User: The target is a JAB domain-containing protein: MTNQKVKSEPKKRVNIVSLQLVKESSVLYAGRKCNSPQALYQLFSPFIEHKDREFLVMAGLSQKLEPTVIQTIHIGTINQSLACPRDILKAALLSNSVSICIAHNHPSGDVLNIVS

The starting design is a 71-residue minibinder: MLIYHIPLLPATEGSEERNKAEVRREIAELRRRYGDRFSDELLDEFQQFVLGLIAEGAKIGIRAVAQPVDN

Predicted complex (target, then binder):
């Protein structure tokens, strides 16, 4: 057996990891459960009102219907995918959300326009 | 402001196609009822994003059941 090196079966490495969301900032919200259309409107208004372009904002909701994460998604001609659907799902799952709410604005701050 | 609530539920057989079809129907209804408040481009981009959520969810066994939030 001189000069013969017996190769062991190939071994591979697997990482031992933990997962976390990295907080970039935080905001205050009204502190009520998002169990009505009015509560959801109030949650999203500070992120969407008075914008000069089209925005999409997502919020994850916990089983208690409280916001877990908020992420602004800008869609439109300038940036067609600031965050893709896959990344939105990752954020929702990592924050233990049971649902997602998505809000989209009218850029002009919306006066009701009834077209005759 | 247009708001959708999207529960994340375990996928079932055929759920991806059913949920996509439902989203398309809902957006068509919004276009018909509120087409003077939302541009076609806005509704198309929103639809494409929600359809993408459904497709990505399906890859990992999740169905995204999109529902409009109505007052």
């Amino acid at each position: 057996m001189t000069n013969q090196k017996v190769k062991s079966e190939p071994k591979k490495r697997v990482n031992i990891v933990s997962l976390q969301l990295v907080k970039e900032s935080s905001v205050l919200y009204a502190g009520r459960k998002c169990n009505s259309p009015q509560a959801l409107y109030q949650l999203f208004s500070p992120f969407i009102e008075h914008k000069d372009r089209e925005f999409l904002v997502m919020a994850g909701l916990s089983q208690k219907l409280e916001p877990t994460v908020i992420q602004t998604i800008h869609i439109g001609t300038i940036n067609q995918s600031l965050a893709c659907p896959r990344d939105i799902l990752k954020a929702a799952l990592l924050s233990n959300s049971v649902s997602i709410c998505i809000a989209h604005n009218h850029p002009s701050g919306d006066v009701l326009n009834i077209v005759s | 402001m247009l708001i959708y609530h999207i529960p994340l539920l375990p996928a079932t057989e055929g759920s991806e196609e059913r949920n996509k079809a439902e989203v398309r129907r809902e957006i068509a209804e919004l276009r018909r009822r509120y087409g003077d408040r939302f541009s076609d481009e806005l509704l198309d981009e929103f639809q494409q994003f929600v359809l993408g959520l459904i497709a990505e969810g399906a890859k990992i066994g999740i169905r995204a059941v999109a529902q409009p939030v109505d007052n």

How does it sit on the target?

Model: Every structure and binding outcome here is computed, not measured. The binder's first strand pairs with the target strand running from Val98 to His104, through backbone hydrogen bonds from binder Leu2, Tyr4, Ile6 and Leu8. The binder's second helix lays Phe46, Phe49 and Leu53 across a hydrophobic patch that includes target Leu56, Pro85, Ile88, Leu89 and Ile102. This design is the first template, meaning the best so far, against which each variant is compared.

User: What does threonine in place of Leu8 do?

Model: Leu8 rests against target Leu89, Val98 and Ile100. The substitution is predicted to weaken binding greatly, and no reliable bound arrangement emerges. Threonine is probably too short and polar for this greasy site.

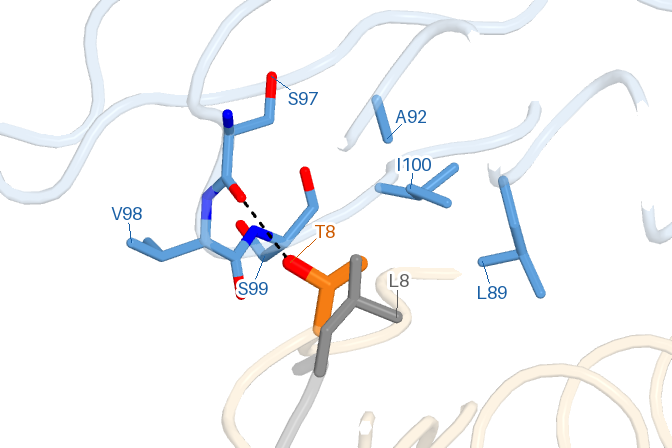
Threonine (orange) in place of binder Leu8 (gray), with target residues including Leu89, Val98 and Ile100 in blue. Dashes in these pictures mark polar contacts in a single prediction; only those that persist from model to model count as bonds in the text.

User: And phenylalanine in place of Leu8?

Model: This removes the same leucine contacts, and the variant comes out behind in the prediction. Its placement is too uncertain to read contacts from, but the result suggests that shape matters here as well as hydrophobicity.

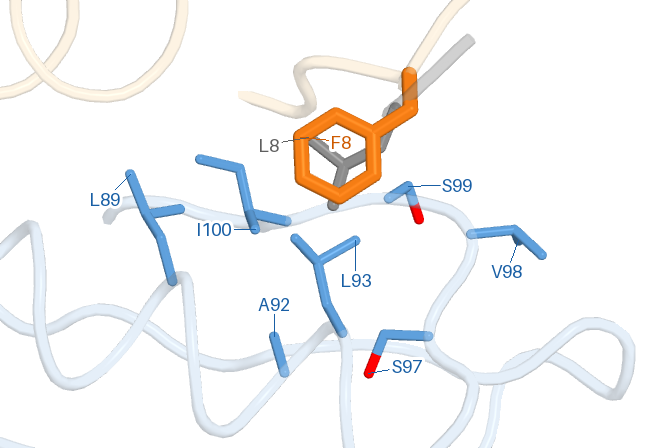
Phenylalanine in place of binder Leu8, with target Leu89, Leu93 and Ile100.

User: What about isoleucine in place of Asp70?

Model: Asp70, in the binder's tail, only grazes target Pro37. The substitution is predicted to be advantageous and joins the template. Isoleucine makes the same glancing contact, so the contacts do not explain the gain.

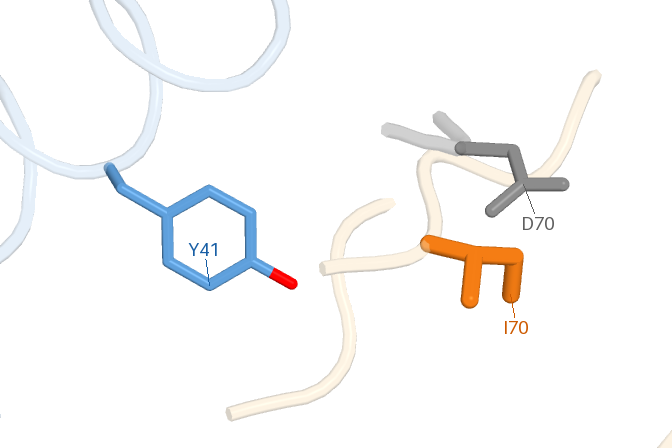
Isoleucine in place of binder Asp70, with target Tyr41.

User: How does methionine in place of Phe46 fare?

Model: Phe46 reaches from the second helix to target Leu56, Ile102, Ala103 and His104. Predicted binding is much weaker, so the template is unchanged. The variant has no dependable placement on the target, leaving the cause unclear.

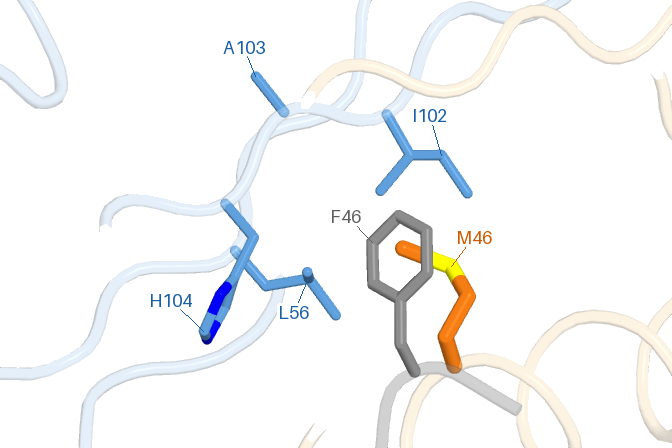
Methionine in place of binder Phe46, with target Leu56, Ile102, Ala103 and His104.

User: And tyrosine in place of Leu8?

Model: Leu8 still sits among target Leu89, Val98 and Ile100. Tyrosine is predicted to destabilize the complex severely, and the binder cannot be placed with confidence. With threonine and both aromatics behind, the site seems to suit a medium-sized aliphatic side chain.

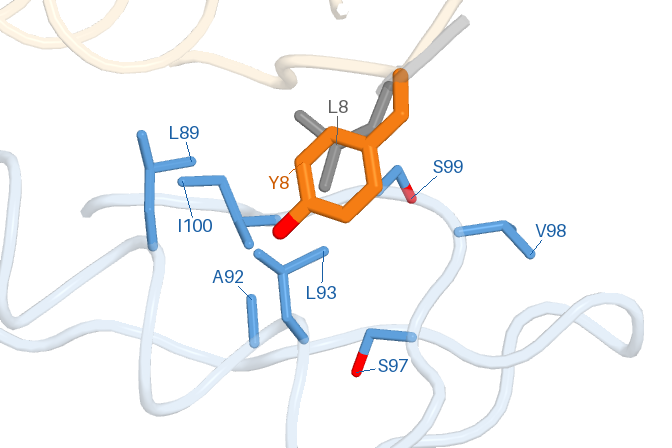
Tyrosine in place of binder Leu8, with target Leu89, Val98 and Ile100.

User: What about alanine in place of both Gly57 and Arg63?

Model: Gly57, in the second helix, brushes target Leu89, while Arg63, in the second strand, has no lasting target contact. The pair is predicted to strengthen binding, and both enter the template. Each alanine touches about as little as its predecessor, and binder Leu53 loses contact with target Ile88. Alanine may steady the helix better than glycine, but neither substitution can be credited alone.

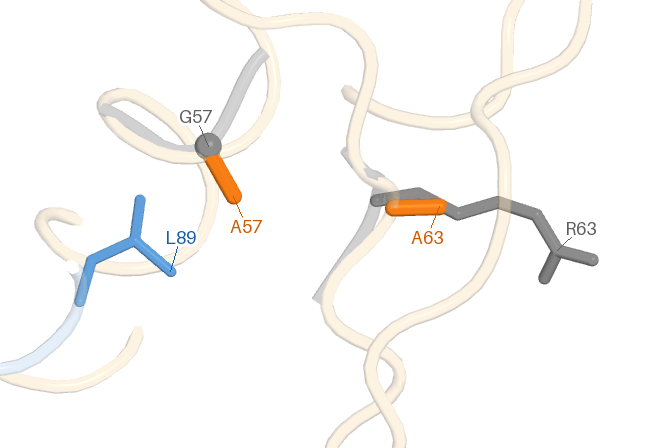
Alanine in place of binder Gly57 and Arg63, with target Leu89.

User: What does arginine in place of Tyr4 do?

Model: Tyr4 pairs with target Ile102 through its backbone. The substitution is predicted to be damaging, so tyrosine stays. The backbone bond survives, and binder Phe38 and Phe49 gain contacts with target Leu112 and Ile73, respectively, but binder Glu56 loses its salt bridge to target Arg86. That loss may contribute, as may arginine's lower preference for strands.

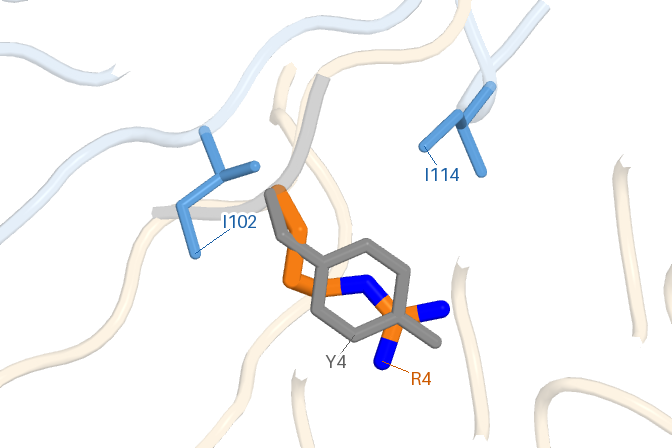
Arginine in place of binder Tyr4, with target Ile102 and Ile114.

User: And methionine in place of Phe46 on the current template?

Model: Here Phe46 touches target Leu56, Ile102 and His104. The variant comes out ahead in the prediction and becomes the template. Methionine keeps the latter two contacts, while binder Arg37 gains a hydrogen bond to target Tyr41 and binder Glu41 meets target His106. The same substitution falls far behind without binder Ala57 and Ala63, so its effect appears to depend on the background. Perhaps a flexible side chain is useful only on a steadier helix.

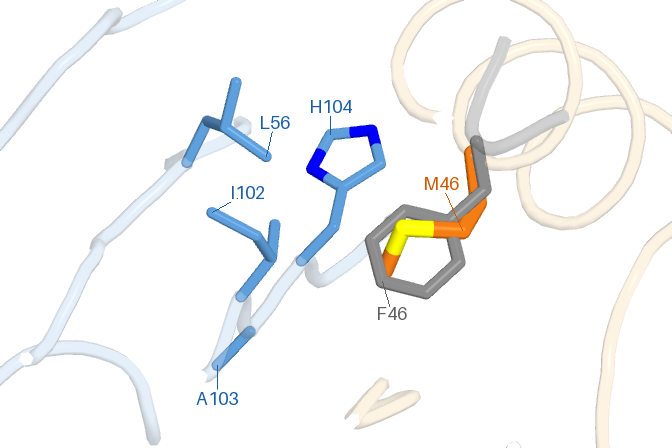
Methionine in place of binder Phe46, with target Leu56, Ile102 and His104.

User: What about methionine in place of Leu53, together with tryptophan in place of Glu56?

Model: Leu53 lies against target Pro85 and Leu89, and Glu56 against target Pro85 and Arg86, its salt-bridge partner. Predicted binding is about the same, and the template stands. Met53 adds target Ile88, while Trp56 keeps the packing without the salt bridge. Binder Lys59 also no longer sits near the like-charged target Arg86. Gains and losses may cancel.

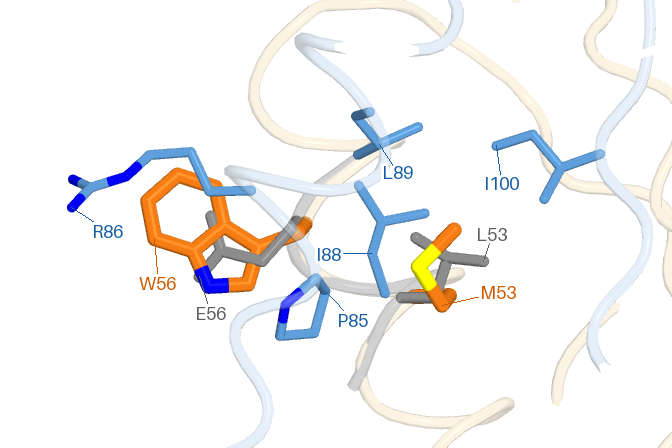
Methionine and tryptophan in place of binder Leu53 and Glu56, with target Pro85, Arg86, Ile88 and Leu89.

User: How does aspartate in place of Glu45 fare?

Model: Glu45, on the second helix, touches target Ile78, hydrogen-bonds to target His104 and lies near the like-charged target Glu54. Aspartate is predicted to be tolerated, with no gain to carry forward. It loses the Ile78 contact but retains both the hydrogen bond and the unfavorable charge pairing, which may be why little changes.

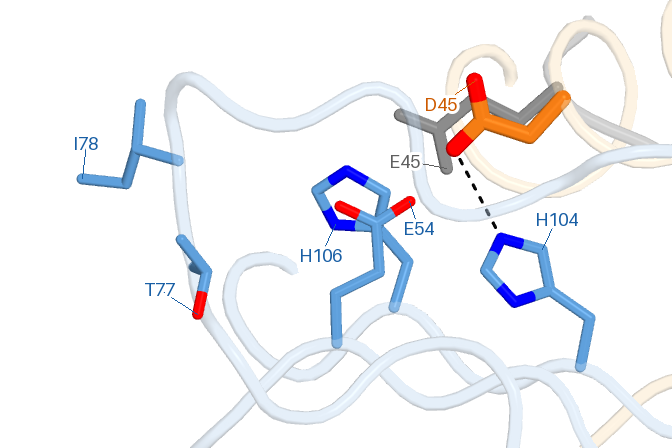
Aspartate in place of binder Glu45, with target Glu54, Ile78 and His104.

User: And lysine in place of Glu45?

Model: This reverses the charge beside target Glu54, Ile78 and His104. The variant comes out level in the prediction, so glutamate stays. Lysine forms a salt bridge with Glu54 but gives up the other two contacts, and binder Glu41 now lies near that target acid. The repulsion may simply have moved.

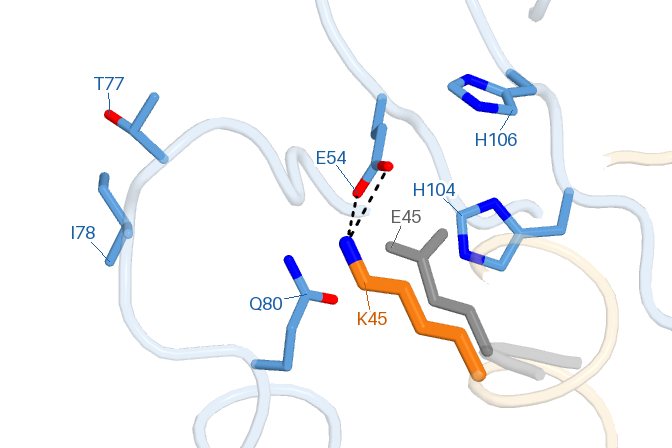
Lysine in place of binder Glu45, with target Glu54, Ile78 and His104.

User: What does glutamate in place of Leu42 do?

Model: Leu42, early in the second helix, leans on target His104, Asn105 and His106. Predicted binding hardly moves, and the template is kept. Glutamate loses His104, keeps the other two and hydrogen-bonds to the His106 backbone. This polar stretch of the target apparently has no strict need for a hydrophobic partner.

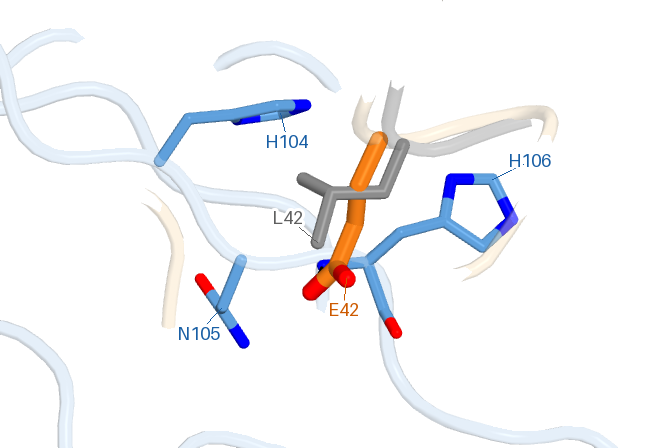
Glutamate in place of binder Leu42, with target His104, Asn105 and His106.

User: What about arginine in place of Phe49?

Model: Phe49 covers target Leu56, Pro85, Ile88 and Ile102. Arginine is predicted to be tolerated, though it is not adopted. It retains Leu56 and hydrogen-bonds to the backbone of target Ala83. Binder Ile6, Leu53 and Ile60 pick up target Ile102, Ile100 and Leu89, respectively, while binder Ala57 loses Leu89. The neighbors may be compensating for the missing ring.

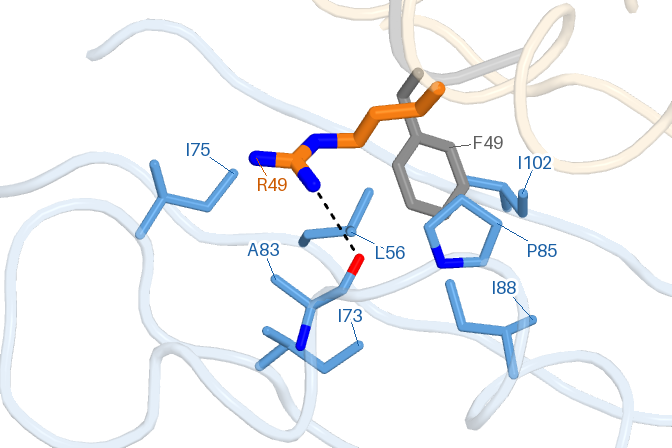
Arginine in place of binder Phe49, with target Leu56, Ala83, Pro85 and Ile102.

User: And phenylalanine in place of Leu42?

Model: The leucine's partners are again target His104, Asn105 and His106. The prediction is essentially unchanged, so leucine remains. The ring touches the same residues, although binder Arg37 and Glu41 lose their contacts with target Tyr41 and His106. Position 42 seems permissive about size as well as charge.

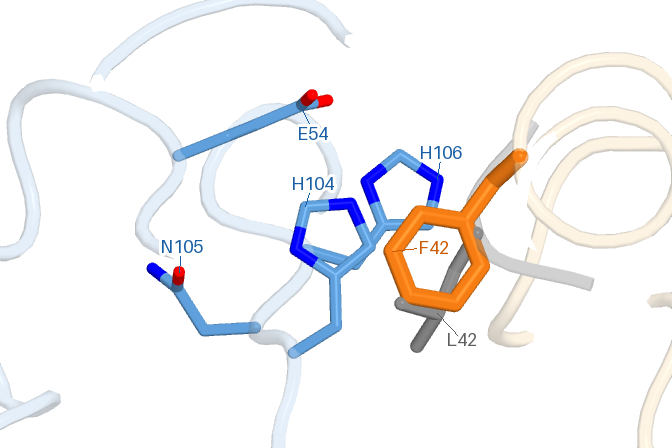
Phenylalanine in place of binder Leu42, with target His104, Asn105 and His106.

User: How about tyrosine in place of Ile3, with methionine in place of Ile6?

Model: Both are on the pairing strand, where Ile3 nestles against target Leu40, Tyr41, Phe44 and Ala103, and Ile6 against target Ile100. The variant comes out far behind in the prediction. Tyr3 trades packing against Tyr41 for a hydrogen bond to its backbone, and Met6 keeps its backbone bond to Ile100 but loses the packing. Binder Met1 and Arg37 lose hydrogen bonds to target Tyr41, and Met1 also leaves target Phe44. The branched, strand-favoring isoleucines probably seat this segment better, though the blame cannot be assigned to either substitution.

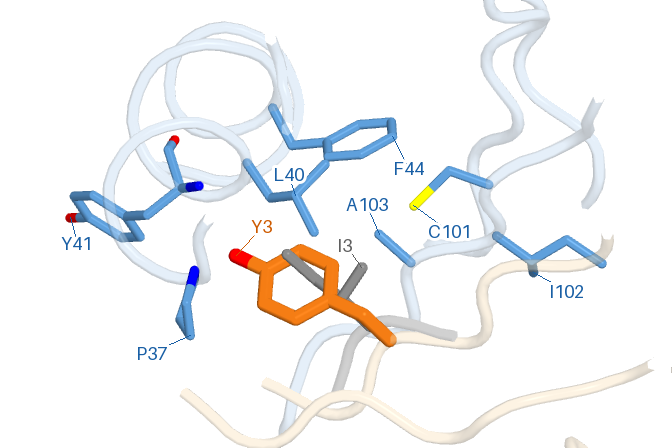
Tyrosine in place of binder Ile3, with target Leu40, Tyr41, Phe44 and Ala103.

User: What does glycine in place of Phe49 do?

Model: It removes the ring from target Leu56, Pro85, Ile88 and Ile102. Predicted binding stays about the same, and the template holds. Glycine only skims target Leu82, while binder Ile6 gains target Ile102 and binder Leu53 gains target Ile88. As with arginine, nearby side chains appear to take up the slack.

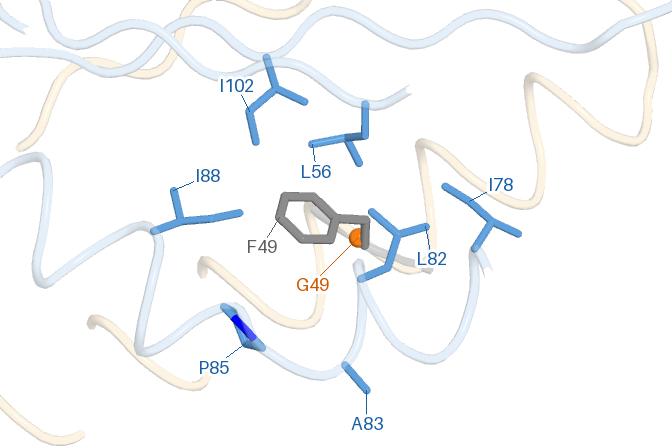
Glycine in place of binder Phe49, with target Leu56, Leu82, Ile88 and Ile102.

User: Which design is best overall?

Model: It is the template carrying Met46, Ala57, Ala63 and Ile70, whose predicted binding is far stronger than the starting design's: MLIYHIPLLPATEGSEERNKAEVRREIAELRRRYGDRFSDELLDEMQQFVLGLIAEAAKIGIAAVAQPVIN

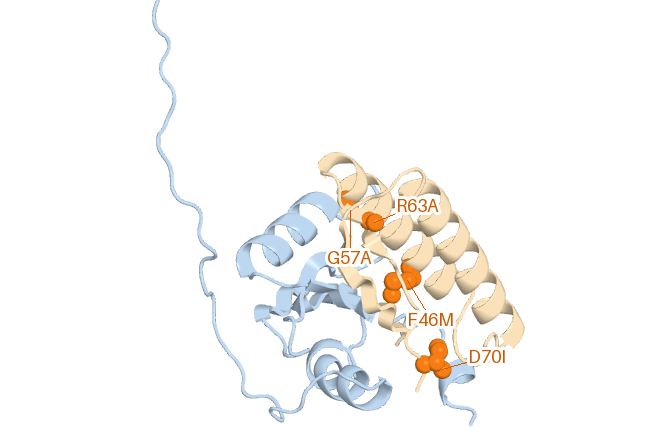
The whole final complex, with the target pale blue, the binder pale orange and side chains that differ from the start as orange spheres.

User: What does this target want from a binder?

Model: The predictions favor a strand paired along target Val98 to His104, with aliphatic side chains anchoring it. That means leucine at binder position 8, avoiding threonine or aromatic rings, and isoleucines at 3 and 6 over the tyrosine and methionine combination. At position 4, tyrosine is preferred to arginine.

They also favor a helix across the target's hydrophobic patch, with methionine at binder position 46 facing target Ile102 and His104, but only alongside the alanine pair at 57 and 63. In the binder's tail, isoleucine is preferred to aspartate at 70, for no evident reason.

Binder positions 42, 45 and 49 accept quite different side chains, and 53 and 56 tolerate a joint change. An added salt bridge need not improve predicted binding, and a well-packed residue such as binder Phe49 can be dispensable. The most consistent demand is for a close hydrophobic fit along the pairing strand, above all at binder Leu8.